Scientist: The target is a bacterial DUF1036 domain-containing protein: MQLHFRNSYGPRIWVAIMYYDTGCNSYGSPWATRGWWAIDYGTSAYVLNTNNRYAYFYAEAADGAVWAGPYGPIYVPQSAFSLCENIGQTGARIVGLREVYIPSDSHTVNLVP

The starting binder is a nanobody, numbered sequentially along its chain: EVQLVESGGGTVQPGGSLRLSCEVSGTGFTIYMLGWDRQAPGKQRELVATITVRGGSLYADSVKGRFAISRDKDKNTVYLEMNNLKPEDTAVYYCDVLSTPYGSSISHKSWGQGTQVTVSS

Backbone model:
């Protein structure tokens, strides 16, 4: 199952995700984190291929708008990253995540106002 | 509008304990995450601890094992239990809330006015 994000908001958006990855079990959780995808208005990014119908995201736009929710929280470094949940990072921000259900072989989350 | 009121700050000796409280009120939004930041004079505001309404929590490395964040599910109240306090914990502590107004997909972070914590050496 493929996950995409589309910027239907306006200013450039950066997306980070949390996704199922049993390789992270040695850190106490089967969840990995990855960022950042930069997505310009009217475009989409392919971010994940998974066999889990649930994934999680955080997004922020150049104008300060934020898409966050009650899942996680996780650390998000300023630079591009690929980590496991529960891995602390000096200087990283902590963000809450929004849940995504992936109902089909390809799903797009449409980031809107 | 989200309204935040912190309390419980004060002066303690090193090794002492304090409990901070933050009451969140207002209508027209859904709360997702609550937390505490701090700012010492001349320093940047830093995250101390955060908790989601689903119960997930994270702490800054400098306070892990000494501070505990919790919330009252029946009230919109978040607590910070601070134990084994050190002079470097001296700062203004700010409650924060992540919320989404009804009818919006965009999250907003709100901050209280802060409460002073002073650990005298």
């Amino acid at each position: 199952m493929q996950l995409h994000f589309r910027n239907s908001y306006g200013p450039r958006i950066w997306v980070a995700i949390m996704y199922y990855d049993t390789g992270c079990n040695s850190y106490g959780s089967p969840w990995a984190t990855r960022g950042w995808w930069a997505i310009d208005y009217g475009t989409s990014a392919y971010v994940l291929n998974t066999n889990n119908r649930y994934a999680y995201f955080y997004a922020e736009a150049a104008d300060g708008a934020v898409w966050a929710g009650p899942y996680g929280p996780i650390y998000v470094p300023q630079s591009a990253f690929s980590l496991c949940e529960n891995i602390g990072q000096t200087g990283a921000r902590i963000v809450g995540l929004r849940e995504v259900y992936i109902p089909s072989d390809s799903h797009t989350v449409n980031l809107v106002p | 509008e989200v309204q935040l009121v912190e309390s419980g700050g004060g002066t303690v000796q090193p090794g002492g304990s304090l409990r901070l409280s933050c009451e969140v009120s207002g209508t027209g939004f859904t709360i997702y995450m609550l937390g505490w930041d701090r700012q010492a004079p001349g320093k940047q505001r830093e995250l101390v601890a955060t908790i989601t309404v689903r119960g997930g929590s994270l702490y800054a490395d400098s306070v892990k094992g000494r501070f505990a964040i919790s919330r009252d599910k029946d009230k919109n109240t978040v607590y910070l239990e601070m134990n084994n306090l050190k002079p470097e914990d001296t700062a203004v502590y700010y409650c924060d809330v992540l919320s989404t107004p009804y009818g919006s997909s965009i999250s907003h972070k709100s901050w209280g006015q802060g409460t002073q914590v002073t650990v005298s050496s």

Colleague: All the structures and binding changes here are computed predictions, not laboratory observations.

Scientist: Take S to T at position 105, in the binder's CDR3 loop. The serine hydrogen-bonds with the target's W67, R98, V112 and P113. Would threonine hold more firmly?

Colleague: No, far less firmly, by prediction. Only its backbone bond to target R98 survives, and binder L98 loses its packing against target A68. The extra methyl group probably crowds this spot.

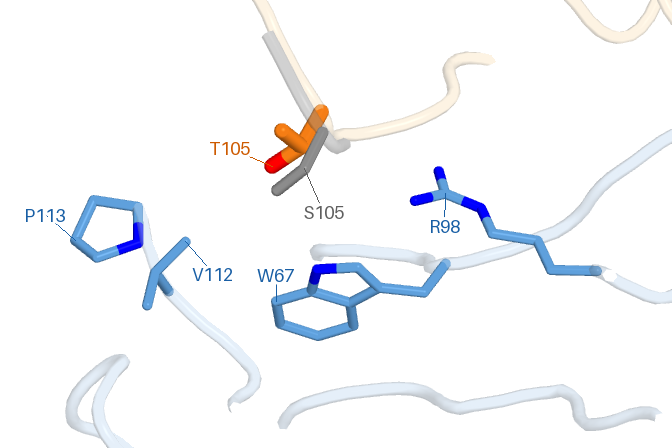
S to T at position 105, with the old side chain gray, the new one orange, and target W67, R98, V112 and P113 blue. In every panel, a dashed line is a polar contact in that particular model; the text goes by what most predictions agree on, which may be fewer bonds.

Scientist: Consider Y to K at position 32, in CDR1, with L to W at position 58, in CDR2. The tyrosine rests on target G69 and P70, the leucine on P73, I74, Y75 and I94. Better or worse?

Colleague: Far worse; predicted binding drops, and no reliable pose emerges. Lysine may suit the uncharged patch poorly, or tryptophan may be too bulky.

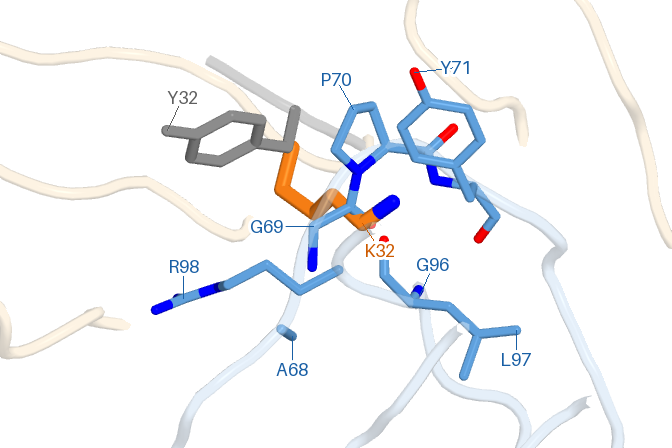
Y to K at position 32, overlaid on the earlier pose near target G69 and P70.

Scientist: Binder T52 contacts target P70 and P73, while binder S107 hydrogen-bonds with target V66, A68 and R98. Does T to S at position 52 with S to H at position 107 weaken binding?

Colleague: Yes, it is predicted to be much weaker, with no dependable placement. Serine removes a methyl that may pack against the prolines, and histidine may not fit where a small hydroxyl does.

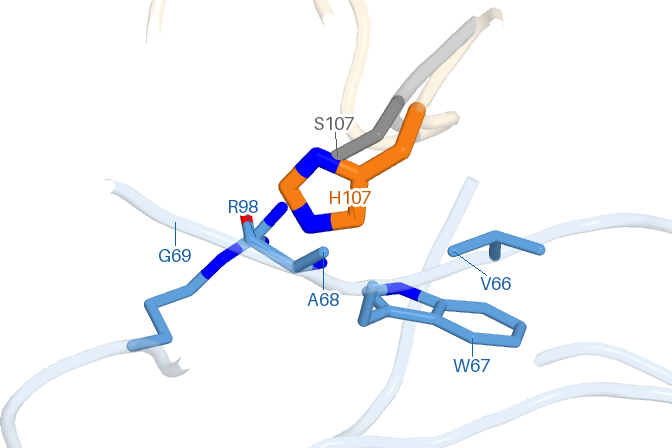
S to H at position 107, overlaid on the earlier pose near target V66, A68 and R98.

Scientist: What happens with Y to R at position 59 and S to A at position 105? The tyrosine's backbone bonds to target Y75, and the serine has its hydrogen bonds around target W67.

Colleague: Predicted binding improves, making this the best design so far. Binder A105 keeps the backbone bond to target R98 and nestles against V112, while binder R59 only grazes target Y75. A small nonpolar side chain may suit position 105, though either substitution could be responsible.

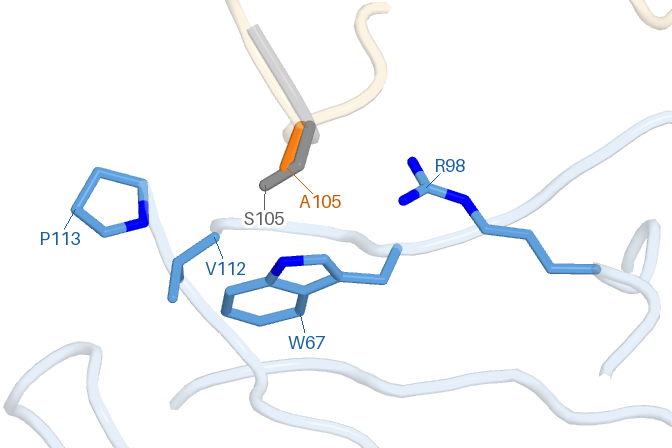
S to A at position 105, beside target W67, R98, V112 and P113.

Scientist: On that design, does the binder attach better after G to W at position 56 and S to V at position 107? The CDR2 glycine skims target G72 and P73; the serine bonds to target V66, A68 and R98.

Colleague: No, it is expected to attach far less well, and its position is uncertain. Valine has no hydroxyl for hydrogen bonding, and tryptophan may strain a turn that glycine makes easily.

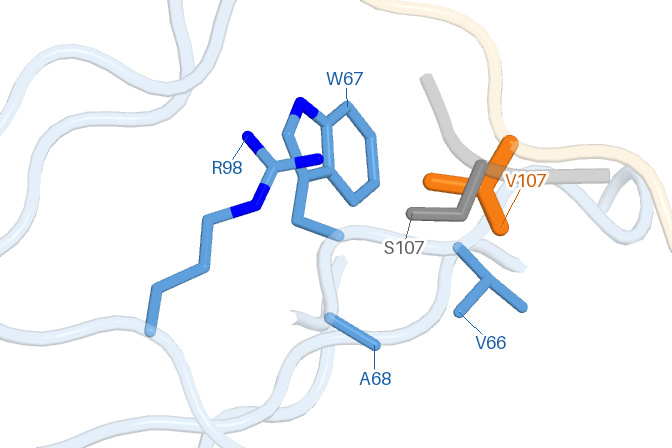
S to V at position 107, overlaid on the earlier pose near target V66, A68 and R98.

Scientist: Binder Y32 now lies against target A68, G69 and P70, and binder I106 against target Y9, A65, W67 and P113. Does Y to Q at position 32 with I to Y at position 106 help?

Colleague: No, computed binding is worse. The new tyrosine keeps isoleucine's partners, but glutamine retains only target G69. Binder T50 gains packing with target I94, while binder S107 loses packing with target V66. Thinner coverage around target P70 may contribute.

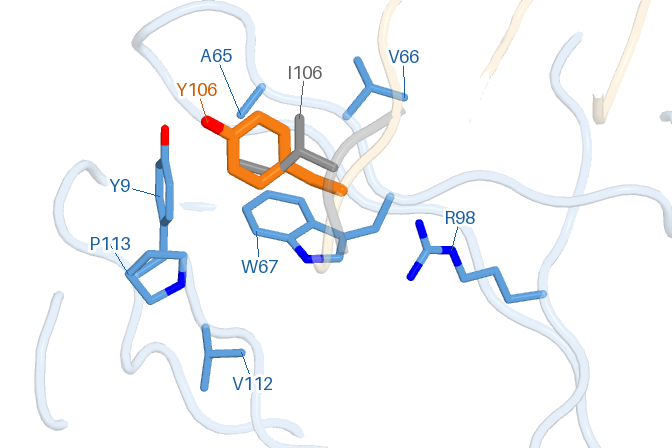
I to Y at position 106, beside target Y9, A65, W67 and P113.

Scientist: Would G to L at position 56 with A to Y at position 105 give a firmer hold? The glycine brushes target G72 and P73; the alanine meets target R98 and V112.

Colleague: No, a far looser one is predicted, without a trustworthy pose. Both substitutions replace tiny residues with large ones, so crowding is plausible at either site.

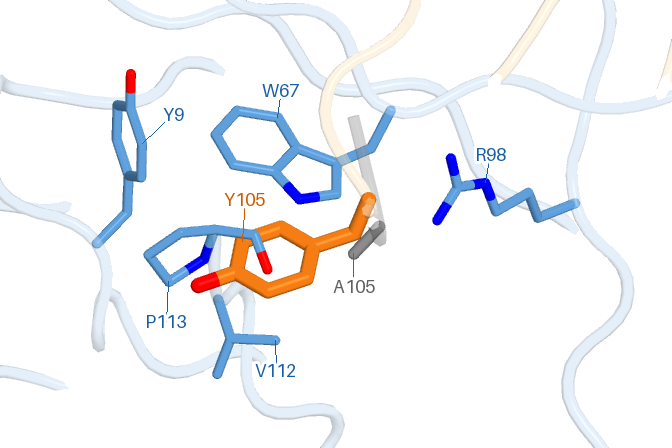
A to Y at position 105, overlaid on the earlier pose near target W67, R98 and V112.

Scientist: Suppose I order the variant with S to Y at position 99, a CDR3 residue with no lasting target contact. Is it better or worse?

Colleague: Better; predicted binding improves, and the substitution is kept. The tyrosine makes no lasting contact either, and binder T50 loses its packing with target P73. The contacts don't explain this gain.

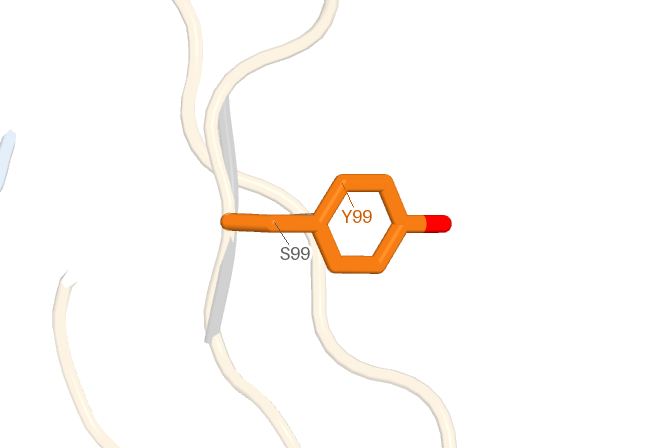
S to Y at position 99, with no target residue near enough to draw.

Scientist: Does Y to H at position 32 with R to Y at position 59 weaken binding? Binder Y32 covers target A68, G69 and P70, and binder R59 just reaches target Y75.

Colleague: Yes, greatly, in the prediction. The histidine instead packs and hydrogen-bonds with target W31, and the restored tyrosine grazes target P70. Such different partners suggest that the whole binder has shifted.

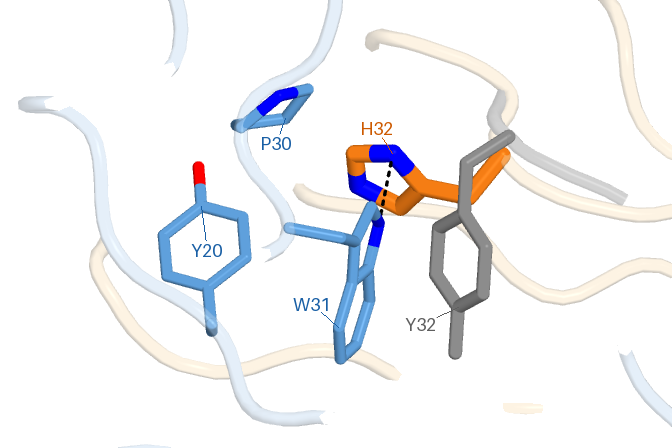
Y to H at position 32 near target Y20, P30 and W31, with the old binder overlaid on the new pose.

Scientist: What happens when Y to H at position 32 comes with G to N at position 56? The tyrosine sits on target A68 through P70, and the glycine lightly meets G72 and P73.

Colleague: Modelled binding deteriorates. Histidine keeps target G69 and P70 but loses A68, while asparagine bonds to the backbone of target G72. That new hydrogen bond may not repay the lost packing or the loss of glycine's flexibility.

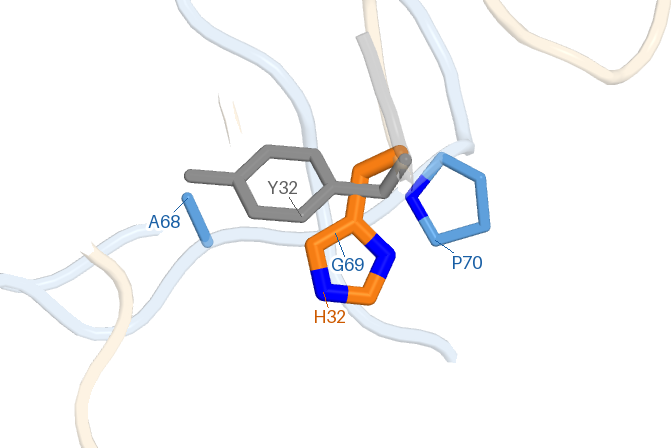
Y to H at position 32, beside target A68, G69 and P70.

Scientist: Is attachment better after T to V at position 100 and I to F at position 106? The threonine hardly reaches target R98; the isoleucine sits among target Y9, A65, W67 and P113.

Colleague: No, predicted attachment is far poorer, with no convincing arrangement. A rigid ring may fit that hydrophobic patch less well than isoleucine, though the valine could also be responsible.

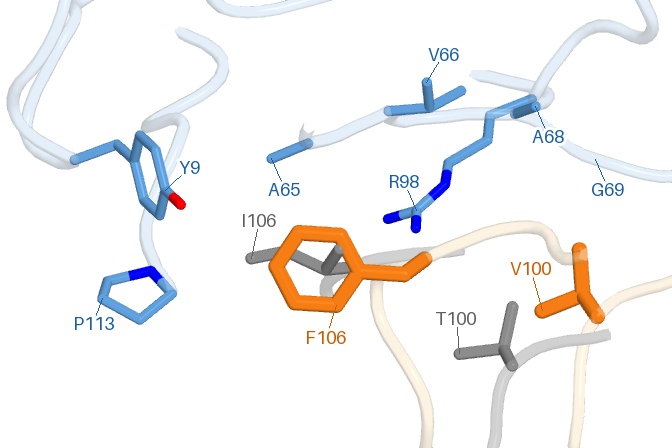
I to F at position 106 and T to V at position 100, near target Y9, A65, R98 and P113.

Scientist: Does T to L at position 50 with L to W at position 58 improve binding? The threonine skims target P73 and I94, while binder L58 lies against both, plus target I74 and Y75.

Colleague: No, computed binding is much worse, and the pose is unresolved. Enlarging two residues that face the same patch probably overfills it. Both variants with binder W58 fare badly, although neither isolates it.

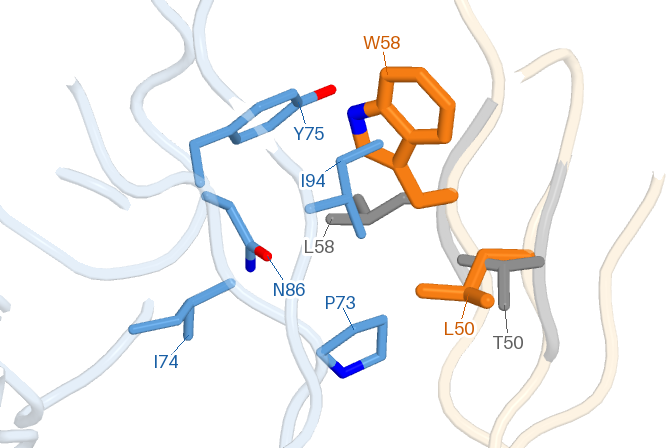
L to W at position 58 and T to L at position 50, overlaid on the earlier pose near target P73, Y75 and I94.

Scientist: Binder T52 bonds to the backbone of target P70 and leans on P70 and P73; binder R54 lies along target P70 and Y71. Would T to K at position 52 with R to G at position 54 hold more firmly?

Colleague: No, far less firmly, as modelled, and no clear placement appears. Lysine probably cannot reproduce threonine's short hydrogen bond, and glycine leaves no side chain to cover the target's rings.

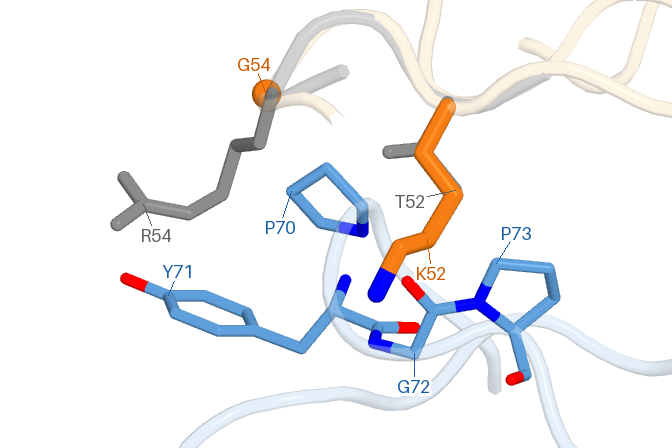
T to K at position 52 and R to G at position 54, overlaid on the earlier pose near target P70, Y71 and P73.

Scientist: Is Y to W at position 32 with I to A at position 106 better or worse? The tyrosine contacts target A68 through P70, and the isoleucine the patch around target Y9 and W67.

Colleague: Far worse by prediction, with no reliable pose. Alanine is probably too short to span that patch, and the larger tryptophan may add a cost of its own.

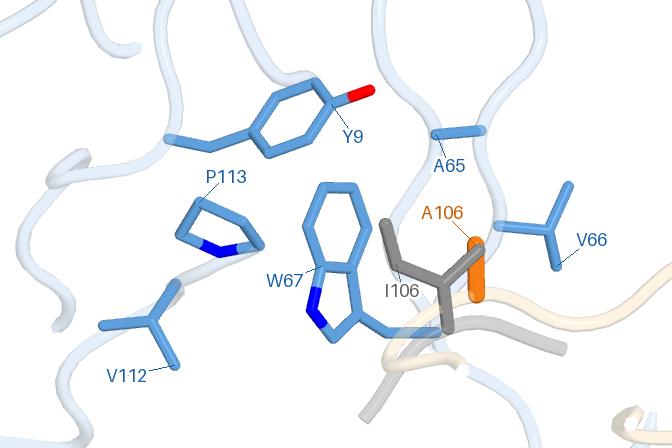
I to A at position 106, beside target Y9, A65, W67 and P113.

Scientist: Does G to Y at position 56 with R to F at position 59 make a weaker binder? The glycine only brushes target G72 and P73, and the arginine target Y75.

Colleague: Yes, a much weaker one is expected, and its placement is uncertain. Little direct contact is at stake, so the aromatic rings may instead crowd or reshape CDR2.

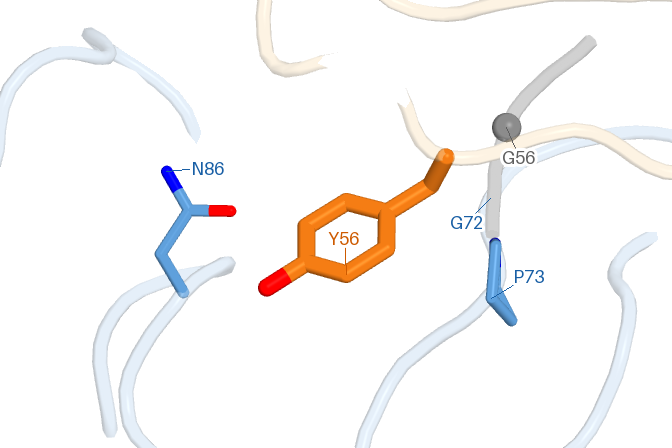
G to Y at position 56, beside target G72, P73 and N86.

Scientist: What happens with Y to H at position 32 and K to R at position 109? The tyrosine rests on target A68 through P70; the CDR3 lysine has no consistent target partner.

Colleague: Predicted binding improves, and this becomes the best design so far. Histidine sits against target G69 and P70, while arginine finds no consistent partner, so the contacts leave the gain unexplained. The same histidine appears in two poorer variants, which suggests that its accompanying substitution matters.

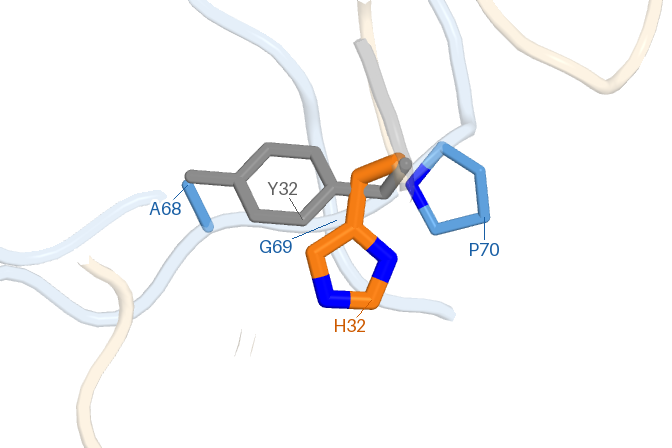
Y to H at position 32, beside target A68, G69 and P70.

Scientist: Does that design attach better after L to E at position 58 and S to G at position 104? The leucine covers target P73, I74, Y75 and I94; the serine grazes target P113.

Colleague: No, it is predicted to attach far less well, without a settled pose. Burying glutamate's charge against that hydrophobic surface is probably costly, and glycine may loosen CDR3.

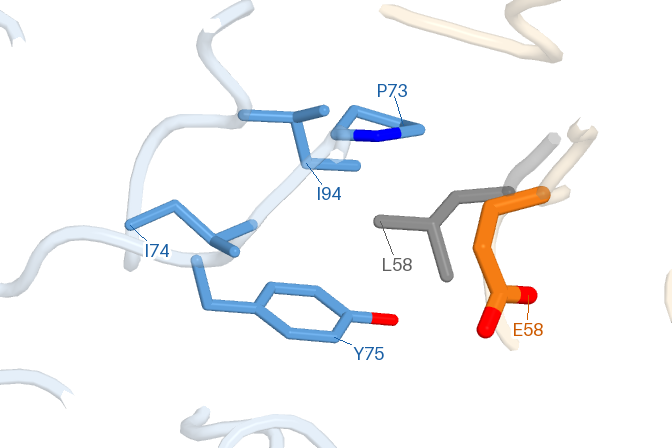
L to E at position 58, overlaid on the earlier pose near target P73, I74, Y75 and I94.

Scientist: Does L to M at position 98 with A to I at position 105 help? Binder L98 skims target A68 and G69, and binder A105 meets target R98 and V112.

Colleague: No, computed binding is far worse. Methionine packs against target A68, and isoleucine adds target P113 to alanine's contacts. Binder T50 gains packing with target P73 and I94, and binder S107 with target A68. However, binder I106 loses target Y9 and P113, so its enlarged neighbour may be displacing it.

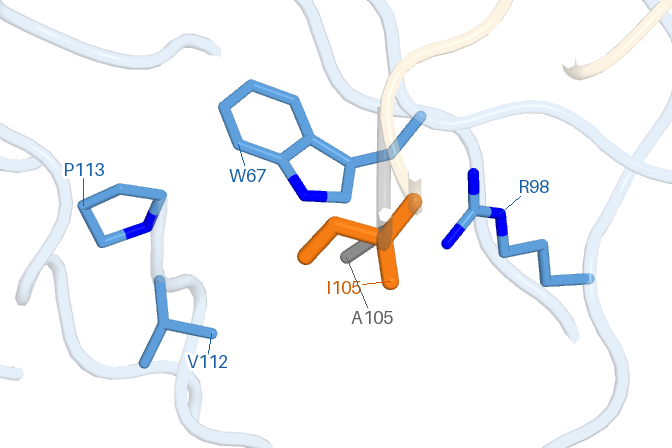
A to I at position 105, beside target W67, R98, V112 and P113.

Scientist: Which design is best overall?

Colleague: The one with Y to H at position 32, Y to R at position 59, S to Y at position 99, S to A at position 105 and K to R at position 109. It is predicted to bind far better than the start, with a confidently modelled interface: EVQLVESGGGTVQPGGSLRLSCEVSGTGFTIHMLGWDRQAPGKQRELVATITVRGGSLRADSVKGRFAISRDKDKNTVYLEMNNLKPEDTAVYYCDVLYTPYGSAISHRSWGQGTQVTVSS

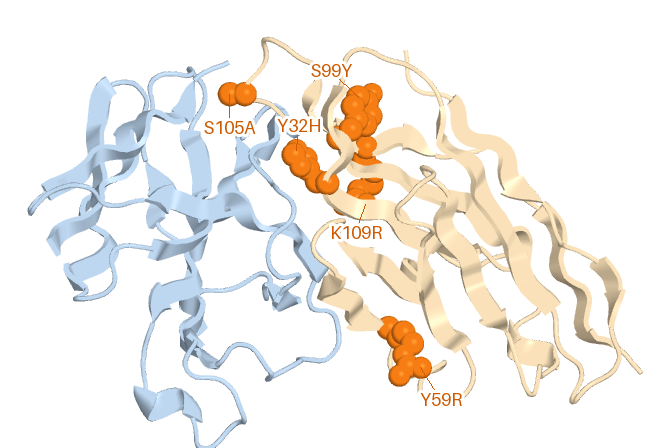
The final complex, with the target pale blue, the binder pale orange and the substituted side chains as orange spheres.

Scientist: What does this target want from a binder?

Colleague: The predictions favor a closely fitted CDR3: a small residue at 105 beside target V112, isoleucine at 106 against target Y9 and W67, and serine at 107 bonding to target V66, A68 and R98. They also favor leucine at 58 on the hydrophobic surface around target I74 and I94, with binder L47 on target I94 and binder M33 on target V95 and G96. Around target P70, they favor a modest ring at 32, threonine's hydroxyl at 52 and arginine's long side chain at 54. Positions without steady contacts, such as 99, can also offer gains.

They disfavor enlarging binder position 105 and, on the less certain evidence of paired substitutions, resizing 106, replacing G56 or S107, and putting bulk or charge at 58.